Engineer: The target is ATP synthase subunit delta from Myxococcota: MINGSLAKRYARALMSLAPNAATRDRYLATLGDFTTACKTHDDADPSGESDLINVLDAGHHTLANRRAILHAVLRKVGADPNMVKFFDLVLERGRISGTEQIFLHYRDLADEAAGRIRATVKTASALDPSSTTRIKGALEQATGKTVLLETKVDPELIGGLVAHVGSYTLDRSVRTSLDKLRSSLRS

The starting nanobody, numbered sequentially along its chain, is: EVQLVESGGGLVQPGGSLRLSCAASGFDLGFGYMSWVRQAPGKGLEWIGRIRSNDEKIYNPSLESLVTISRDNSKNTLYLQMNSLRAEDTATYYCARTASYYTGDDPFAYYWGQGTTVTVSS

Backbone model:
Amino acid sequence: MINGSLAKRYARALMSLAPNAATRDRYLATLGDFTTACKTHDDADPSGESDLINVLDAGHHTLANRRAILHAVLRKVGADPNMVKFFDLVLERGRISGTEQIFLHYRDLADEAAGRIRATVKTASALDPSSTTRIKGALEQATGKTVLLETKVDPELIGGLVAHVGSYTLDRSVRTSLDKLRSSLRS
Amino acid sequence: EVQLVESGGGLVQPGGSLRLSCAASGFDLGFGYMSWVRQAPGKGLEWIGRIRSNDEKIYNPSLESLVTISRDNSKNTLYLQMNSLRAEDTATYYCARTASYYTGDDPFAYYWGQGTTVTVSS
């Protein structure tokens, strides 16, 4: 596993290659789809040795063979030439196993640039669409950002709602925002 | 270059059925997530459903009895079968390539088609 500092550096480099918002979001999709492809290959092999990411990282395959496999996958996910060059660099530097961490950091950068923020809301019972819309609106008003809202049911909650806002785990600022949100939703 | 082109829209009577197609190019439809999304006149976007690379399908619960998503990987084409159509199903229907990590109410799509219009009227 590469550490978060290195993965963040690769994510920033890719971000700098995007000339506009549409291309930035296309790179995000390519990273996401590649990450998903790497995770879905183990159905036939529970050991994981045939998983795409392990094949690409394996030392007993030549770099040329691993690059050919990489390019075949990138073609299937619709990667543009800059994304192919980026993945080539990642593979050549021995960092292909860190692609998911690169994706998560890149997603954070892309969301920040777009004024998007992620939120997960847990409630004791399923929310109806009007409640979901009100929660999304309250979060958008509280953060000043477009909110990508995911809702989950946790039957063990006793009343109210629990929200996580942002892509990182909690700190003091997230707790303060949650307190404000609970106040704004008591209508 | 990724392209999505919807077709099959038109005028249909209430109770009727319609099959929409989405021709994809520039990527293999069997990789990643594809969604159908609609927008009724003057309304926001409404997610219809999603299909994954392993053929797992997830539908908006309010539409689940009315719609079926399928694909033909040999033609690189996504389909939406709609049955028992009602006037409220009048909308522009879009296919979209959506992020595998979104499970929320709003579709987050990286590529959109131009849409095909379905009108349900007697």

Analyst: All structures and binding effects here are computed rather than measured, so they may be mistaken.

Engineer: Does the p.Asp28Thr + p.Asp106Glu mutant weaken or strengthen the binder's association with the target?

Analyst: It is predicted to weaken it. Binder Asp28 in CDR1 and Asp106 in CDR3 originally form salt bridges with target Lys76 and Lys136, respectively. Threonine drops one charge and glutamate extends the other, but the mutant has no reliable pose to show which matters.

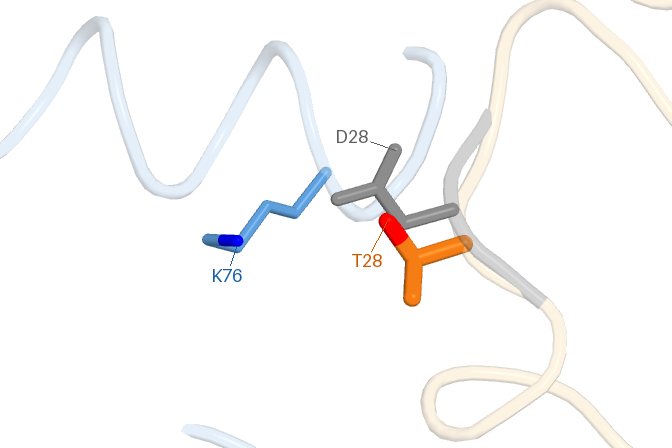
Binder p.Asp28Thr beside target Lys76, with the old side chain gray, the new one orange and the target blue. These views use one predicted model apiece and draw its polar contacts as dashes; the text goes by what most predictions agree on, which may be fewer bonds.

Engineer: Determine whether binding rises after p.Phe27Glu + p.Tyr102Asp.

Analyst: No, predicted binding falls. Binder Phe27 only grazes target Arg75 through Gly78, while binder Tyr102 lies against target Arg118 and Leu148, hydrogen-bonding to the arginine. The mutant cannot be placed confidently; trading aromatic rings for acids may remove useful packing surface.

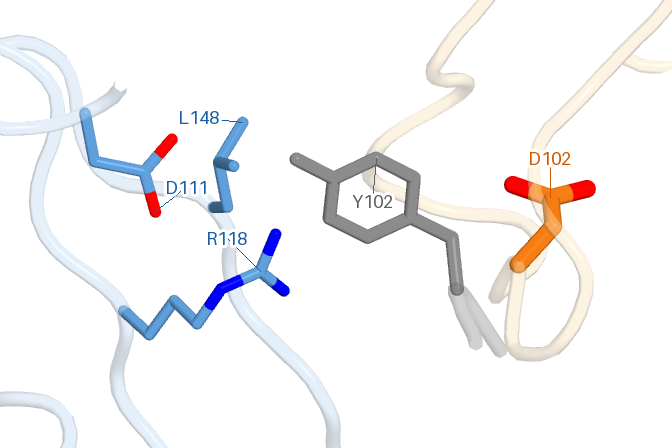
Binder p.Tyr102Asp, overlaid on the earlier pose, with target Asp111, Arg118 and Leu148.

Engineer: Tell me whether p.Asp28Trp + p.Tyr110Ile affects binding.

Analyst: It doesn't appear to in the predictions, so the start remains the running best. Binder Trp28 loses the salt bridge to target Lys76 but keeps the packing and backbone hydrogen bond. Binder Ile110 still meets target Asp25 and Ala29, exchanging Leu28 for Arg26. Both positions may be tolerant, or the effects may cancel.

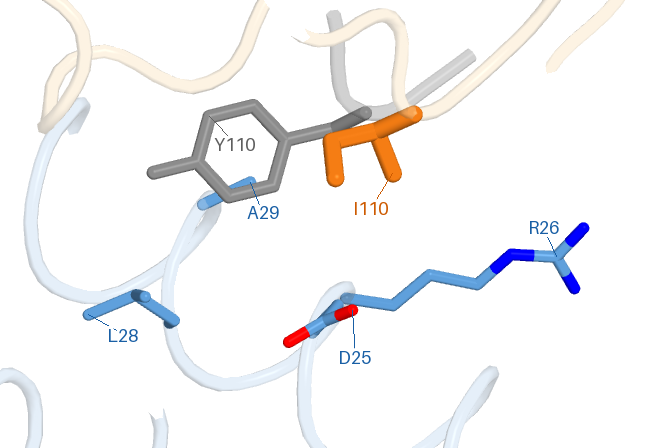
Binder p.Tyr110Ile with target Asp25, Arg26, Leu28 and Ala29.

Engineer: True or false: p.Gly32Val + p.Ser53Asn makes the nanobody a weaker binder.

Analyst: False, it is predicted to be far stronger and becomes the running best. Binder Val32 rests against target Asp33, which glycine hardly reached. In CDR2, binder Asn53 hydrogen-bonds to target Thr40, where serine had no lasting contact. Binder Tyr33 also gains packing with target Thr36, although binder Phe31 loses some. The longer side chains probably reach this helix better, but neither earns sole credit.

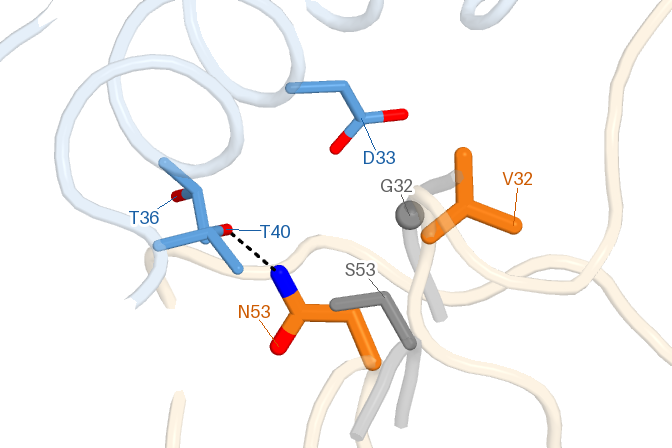
Binder p.Gly32Val + p.Ser53Asn with target Asp33, Thr36 and Thr40.

Engineer: Should I expect p.Lys57Ile + p.Asp105Pro to boost binding?

Analyst: Yes, a boost is predicted, and both carry forward. Binder position 57 has no stable target contact either way. Binder Pro105 gives up aspartate's hydrogen bond to target Thr151 and merely brushes target Thr132 and Leu149, while binder Ser100 gains a backbone hydrogen bond to target Asp33. Proline may help by restricting CDR3's shape.

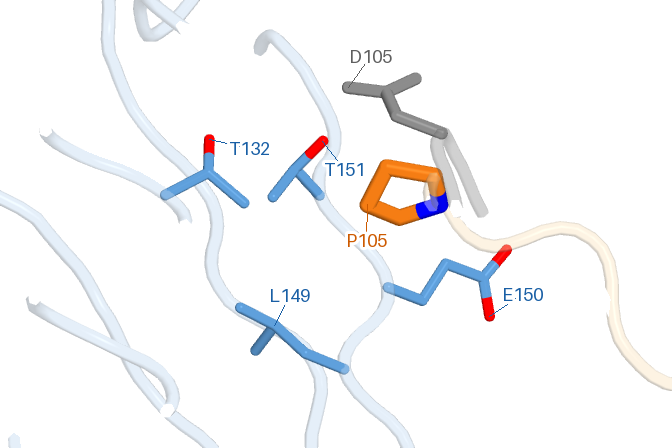
Binder p.Asp105Pro with target Thr132, Leu149, Glu150 and Thr151.

Engineer: Does p.Gly26Thr + p.Arg97Glu + p.Tyr102Ile + p.Thr103Tyr weaken or strengthen the association?

Analyst: It greatly weakens it in the model, leaving no dependable pose. Binder Arg97 had paired with target Asp33 and hydrogen-bonded to target Val77's backbone, so charge reversal is a plausible cause. However, binder Tyr102 also loses the ring that lay against target Leu148 and Leu149, and the peripheral binder positions 26 and 103 grow bulkier.

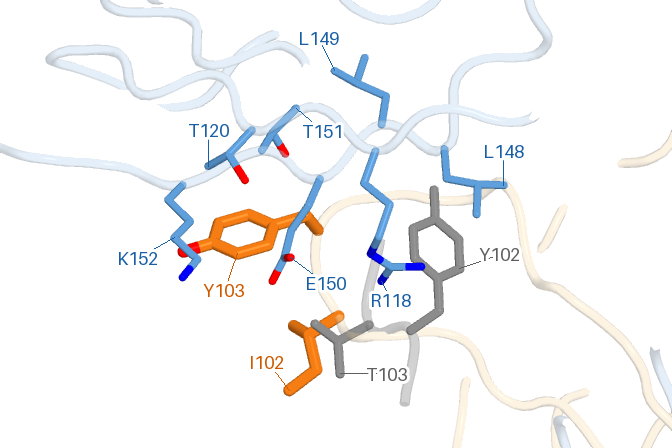
Binder p.Tyr102Ile + p.Thr103Tyr, overlaid on the earlier pose, near target Arg118, Leu148, Leu149 and Glu150.

Engineer: Determine whether binding rises after p.Thr98Met + p.Ala99Trp.

Analyst: No, computed binding falls sharply. Binder position 98 skims target Asp33 before and after. Binder Ala99 made little contact, whereas tryptophan reaches target Asp25, Leu28 and Arg116. These added contacts don't explain the decline; the larger residues may strain the loop.

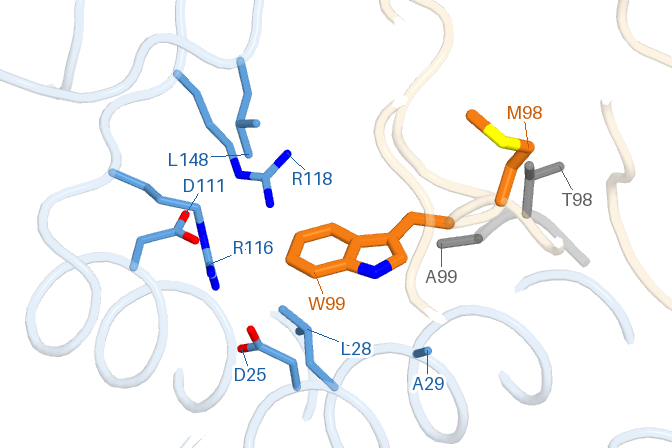
Binder p.Thr98Met + p.Ala99Trp near target Asp25, Leu28, Ala29 and Arg116.

Engineer: Tell me whether p.Val32Gly + p.Asn53Ser + p.Asn54Asp + p.Pro105Asp affects binding.

Analyst: It seems to: predicted binding weakens greatly. Binder position 32 loses its packing, currently against target Val77, and binder position 53 loses its hydrogen bond to target Thr40. Binder positions 54 and 105 contact little either way. Undoing three retained mutations probably accounts for the drop.

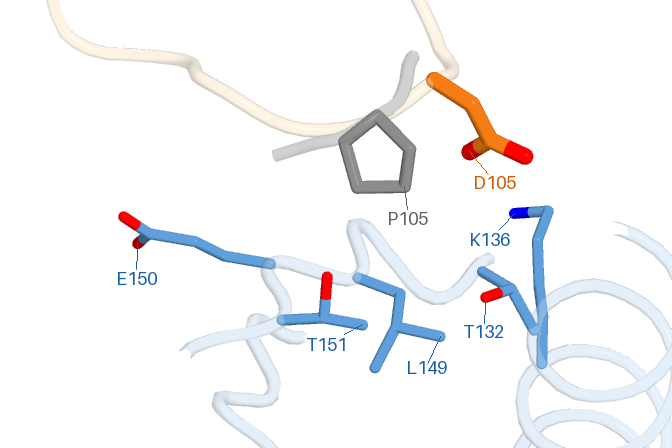
Binder p.Pro105Asp near target Thr132, Lys136 and Leu149.

Engineer: True or false: p.Ser100Ile + p.Phe108Ile + p.Tyr110Phe + p.Tyr111Lys makes it a weaker binder.

Analyst: True, it is modelled as much weaker, with no trustworthy pose. The binder loses hydroxyls from Ser100, which bonded to target Gly32, Asp33 and Thr36, and from Tyr110, which bonded to target Asp33. Binder Lys111 may also repel target Arg26, the replaced tyrosine's partner. Binder Phe108 made only glancing contact, but no single cause is isolated.

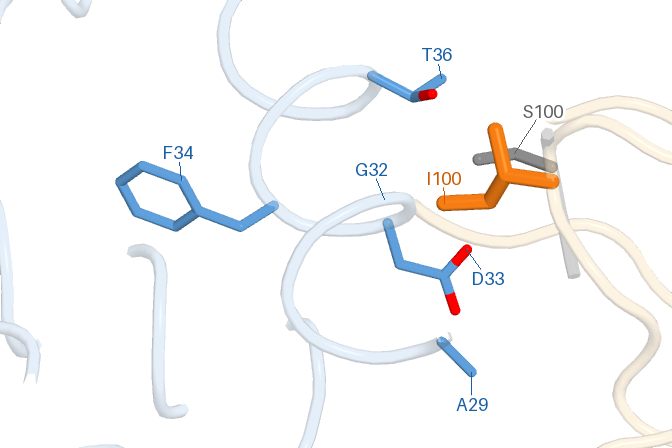
Binder p.Ser100Ile, overlaid on the earlier pose, near target Gly32, Asp33 and Thr36.

Engineer: Should I expect p.Ser100Tyr + p.Pro105Gln to boost binding?

Analyst: No, expect a steep decline. Binder Tyr100 reaches target Phe103 and Arg107 but abandons serine's hydrogen bonds to target Gly32, Asp33 and Thr36. Binder Gln105 gains a bond to target Thr133 while giving up proline's rigidity. Position 100 may need to stay small, though neither replacement there comes alone.

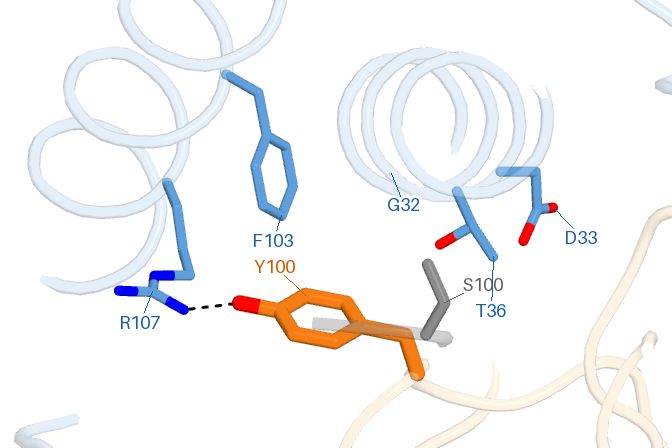
Binder p.Ser100Tyr with target Gly32, Asp33, Thr36, Phe103 and Arg107.

Engineer: Does p.Arg52Lys + p.Asn54Asp + p.Asp55Gly + p.Asp106Pro weaken or strengthen the association?

Analyst: It is predicted to strengthen it, making this the running best. The old residues at most grazed the target, and the new ones make no steady contact, so the benefit may come through loop shape. Binder Val32 and Tyr33 regain packing against target Asp33 and Thr36, and binder Tyr102 hydrogen-bonds to target Asp111. Binder Ser100 releases target Gly32 and Asp33 but keeps its bond to target Thr36.

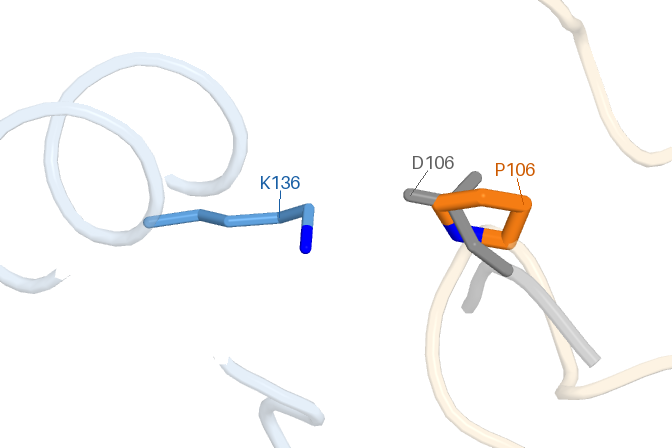
Binder p.Asp106Pro with target Lys136.

Engineer: Determine whether binding rises after p.Phe31Tyr + p.Thr98Lys + p.Gly104Trp + p.Tyr111Glu.

Analyst: No, predicted binding falls a long way, and the pose becomes uncertain. Binder Phe31 and Tyr111 had leaned on target Lys76 and Arg26, respectively, while binder Thr98 and Gly104 hardly met the target. Losing the ring at 111 or crowding CDR3 could each be responsible.

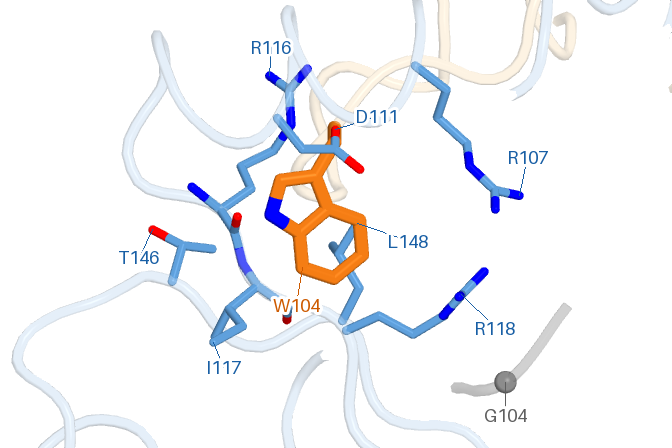
Binder p.Gly104Trp, overlaid on the earlier pose, near target Asp111, Arg116, Arg118 and Leu148.

Engineer: Tell me whether p.Phe31Tyr + p.Tyr102Ile affects binding.

Analyst: It seems to: modelled binding weakens. Binder Tyr31 preserves the contact with target Lys76. Binder Ile102 keeps target Leu148 but loses the hydrogen bond to target Asp111 and the packing with target Arg118. That points to position 102, where isoleucine supplies hydrophobic surface without a hydroxyl or a flat ring.

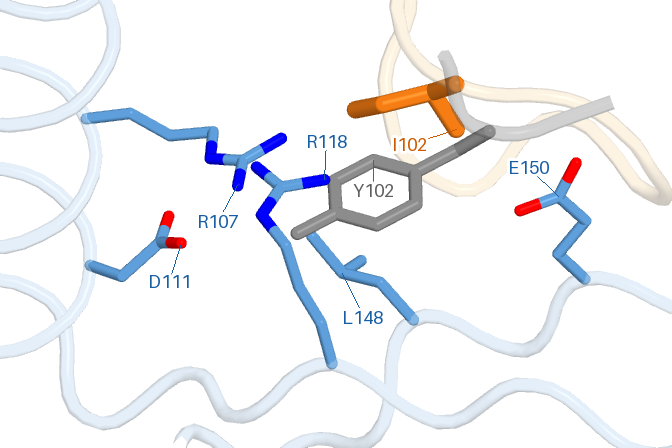
Binder p.Tyr102Ile near target Asp111, Arg118 and Leu148.

Engineer: True or false: p.Phe27Trp + p.Phe108Asp makes it a weaker binder.

Analyst: True, it is predicted to be far weaker. Either ring at binder position 27 meets target Val77, but binder Asp108 loses phenylalanine's packing against target Arg116 and Leu148. The pose shifts, and binder Tyr102 parts from target Asp111 and Arg118. A short acid probably cannot cover this partly nonpolar patch.

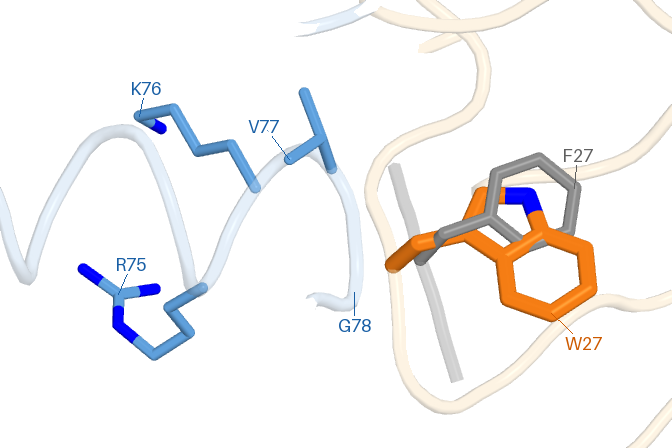
Binder p.Phe27Trp with target Arg75, Lys76, Val77 and Gly78.

Engineer: Should I expect p.Asn53Ser + p.Ile57Thr + p.Thr98Glu + p.Pro106Asp to boost binding?

Analyst: No, expect a decline. Binder Ser53 loses the bond to target Thr40, while the other mutated positions contact little either way. Binder Ser100 recovers its bonds to target Gly32 and Asp33, but binder Val32, Tyr33 and Tyr102 lose their recently gained contacts. The predictions seem to prefer the more widely spread grip.

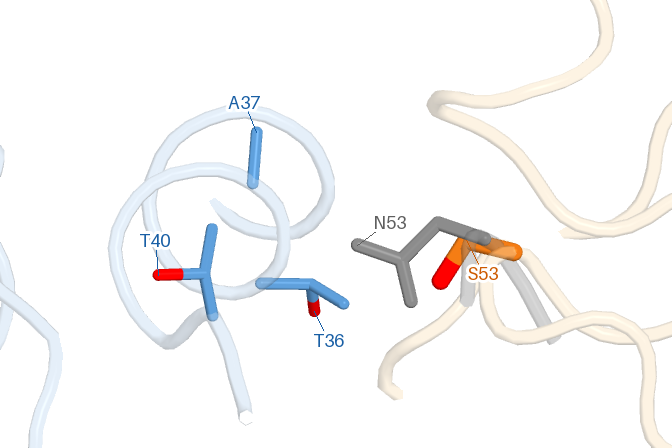
Binder p.Asn53Ser with target Thr36, Ala37 and Thr40.

Engineer: Which design is best overall?

Analyst: The one carrying p.Gly32Val + p.Arg52Lys + p.Ser53Asn + p.Asn54Asp + p.Asp55Gly + p.Lys57Ile + p.Asp105Pro + p.Asp106Pro. It has a confidently modelled interface and is predicted to bind far better than the start: EVQLVESGGGLVQPGGSLRLSCAASGFDLGFVYMSWVRQAPGKGLEWIGRIKNDGEIIYNPSLESLVTISRDNSKNTLYLQMNSLRAEDTATYYCARTASYYTGPPPFAYYWGQGTTVTVSS

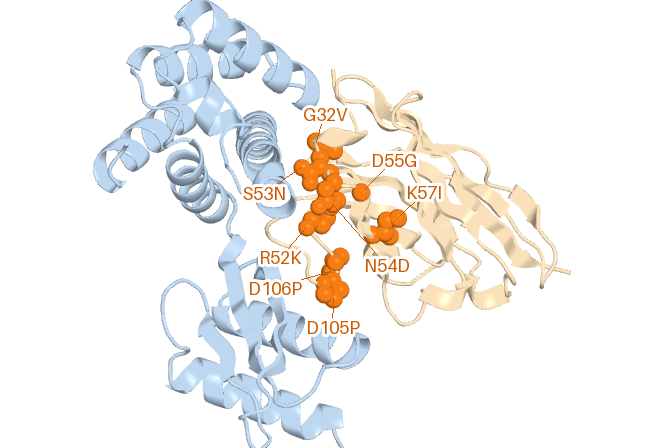
The final complex, with the target pale blue, the binder pale orange and side chains that differ from the start as orange spheres.

Engineer: What does this target want from a binder?

Analyst: Along the target helix bearing Asp33, Thr36 and Thr40, the predictions favor binder Arg97 for a salt bridge, Val32 and Tyr33 for packing, and Asn53 and a small Ser100 for hydrogen bonds.

Around that, they favor binder aromatics: Tyr101 against target Phe103 and Arg107, Tyr102 against target Asp111, Arg118 and Leu148, Phe108 against target Arg116 and Leu148, and Tyr111 against target Arg26. Binder Phe27, Asp28 and Phe31 cover target Lys76 and Val77, and binder Tyr110 covers target Ala29, though positions 28 and 110 tolerate a joint change. Prolines at binder positions 105 and 106 may help indirectly.

The predictions disfavor mutants with acids replacing binder Arg97 or the contacting rings, or with extra bulk at binder positions 98 to 100. Since every mutant combines mutations, these individual preferences remain inferences.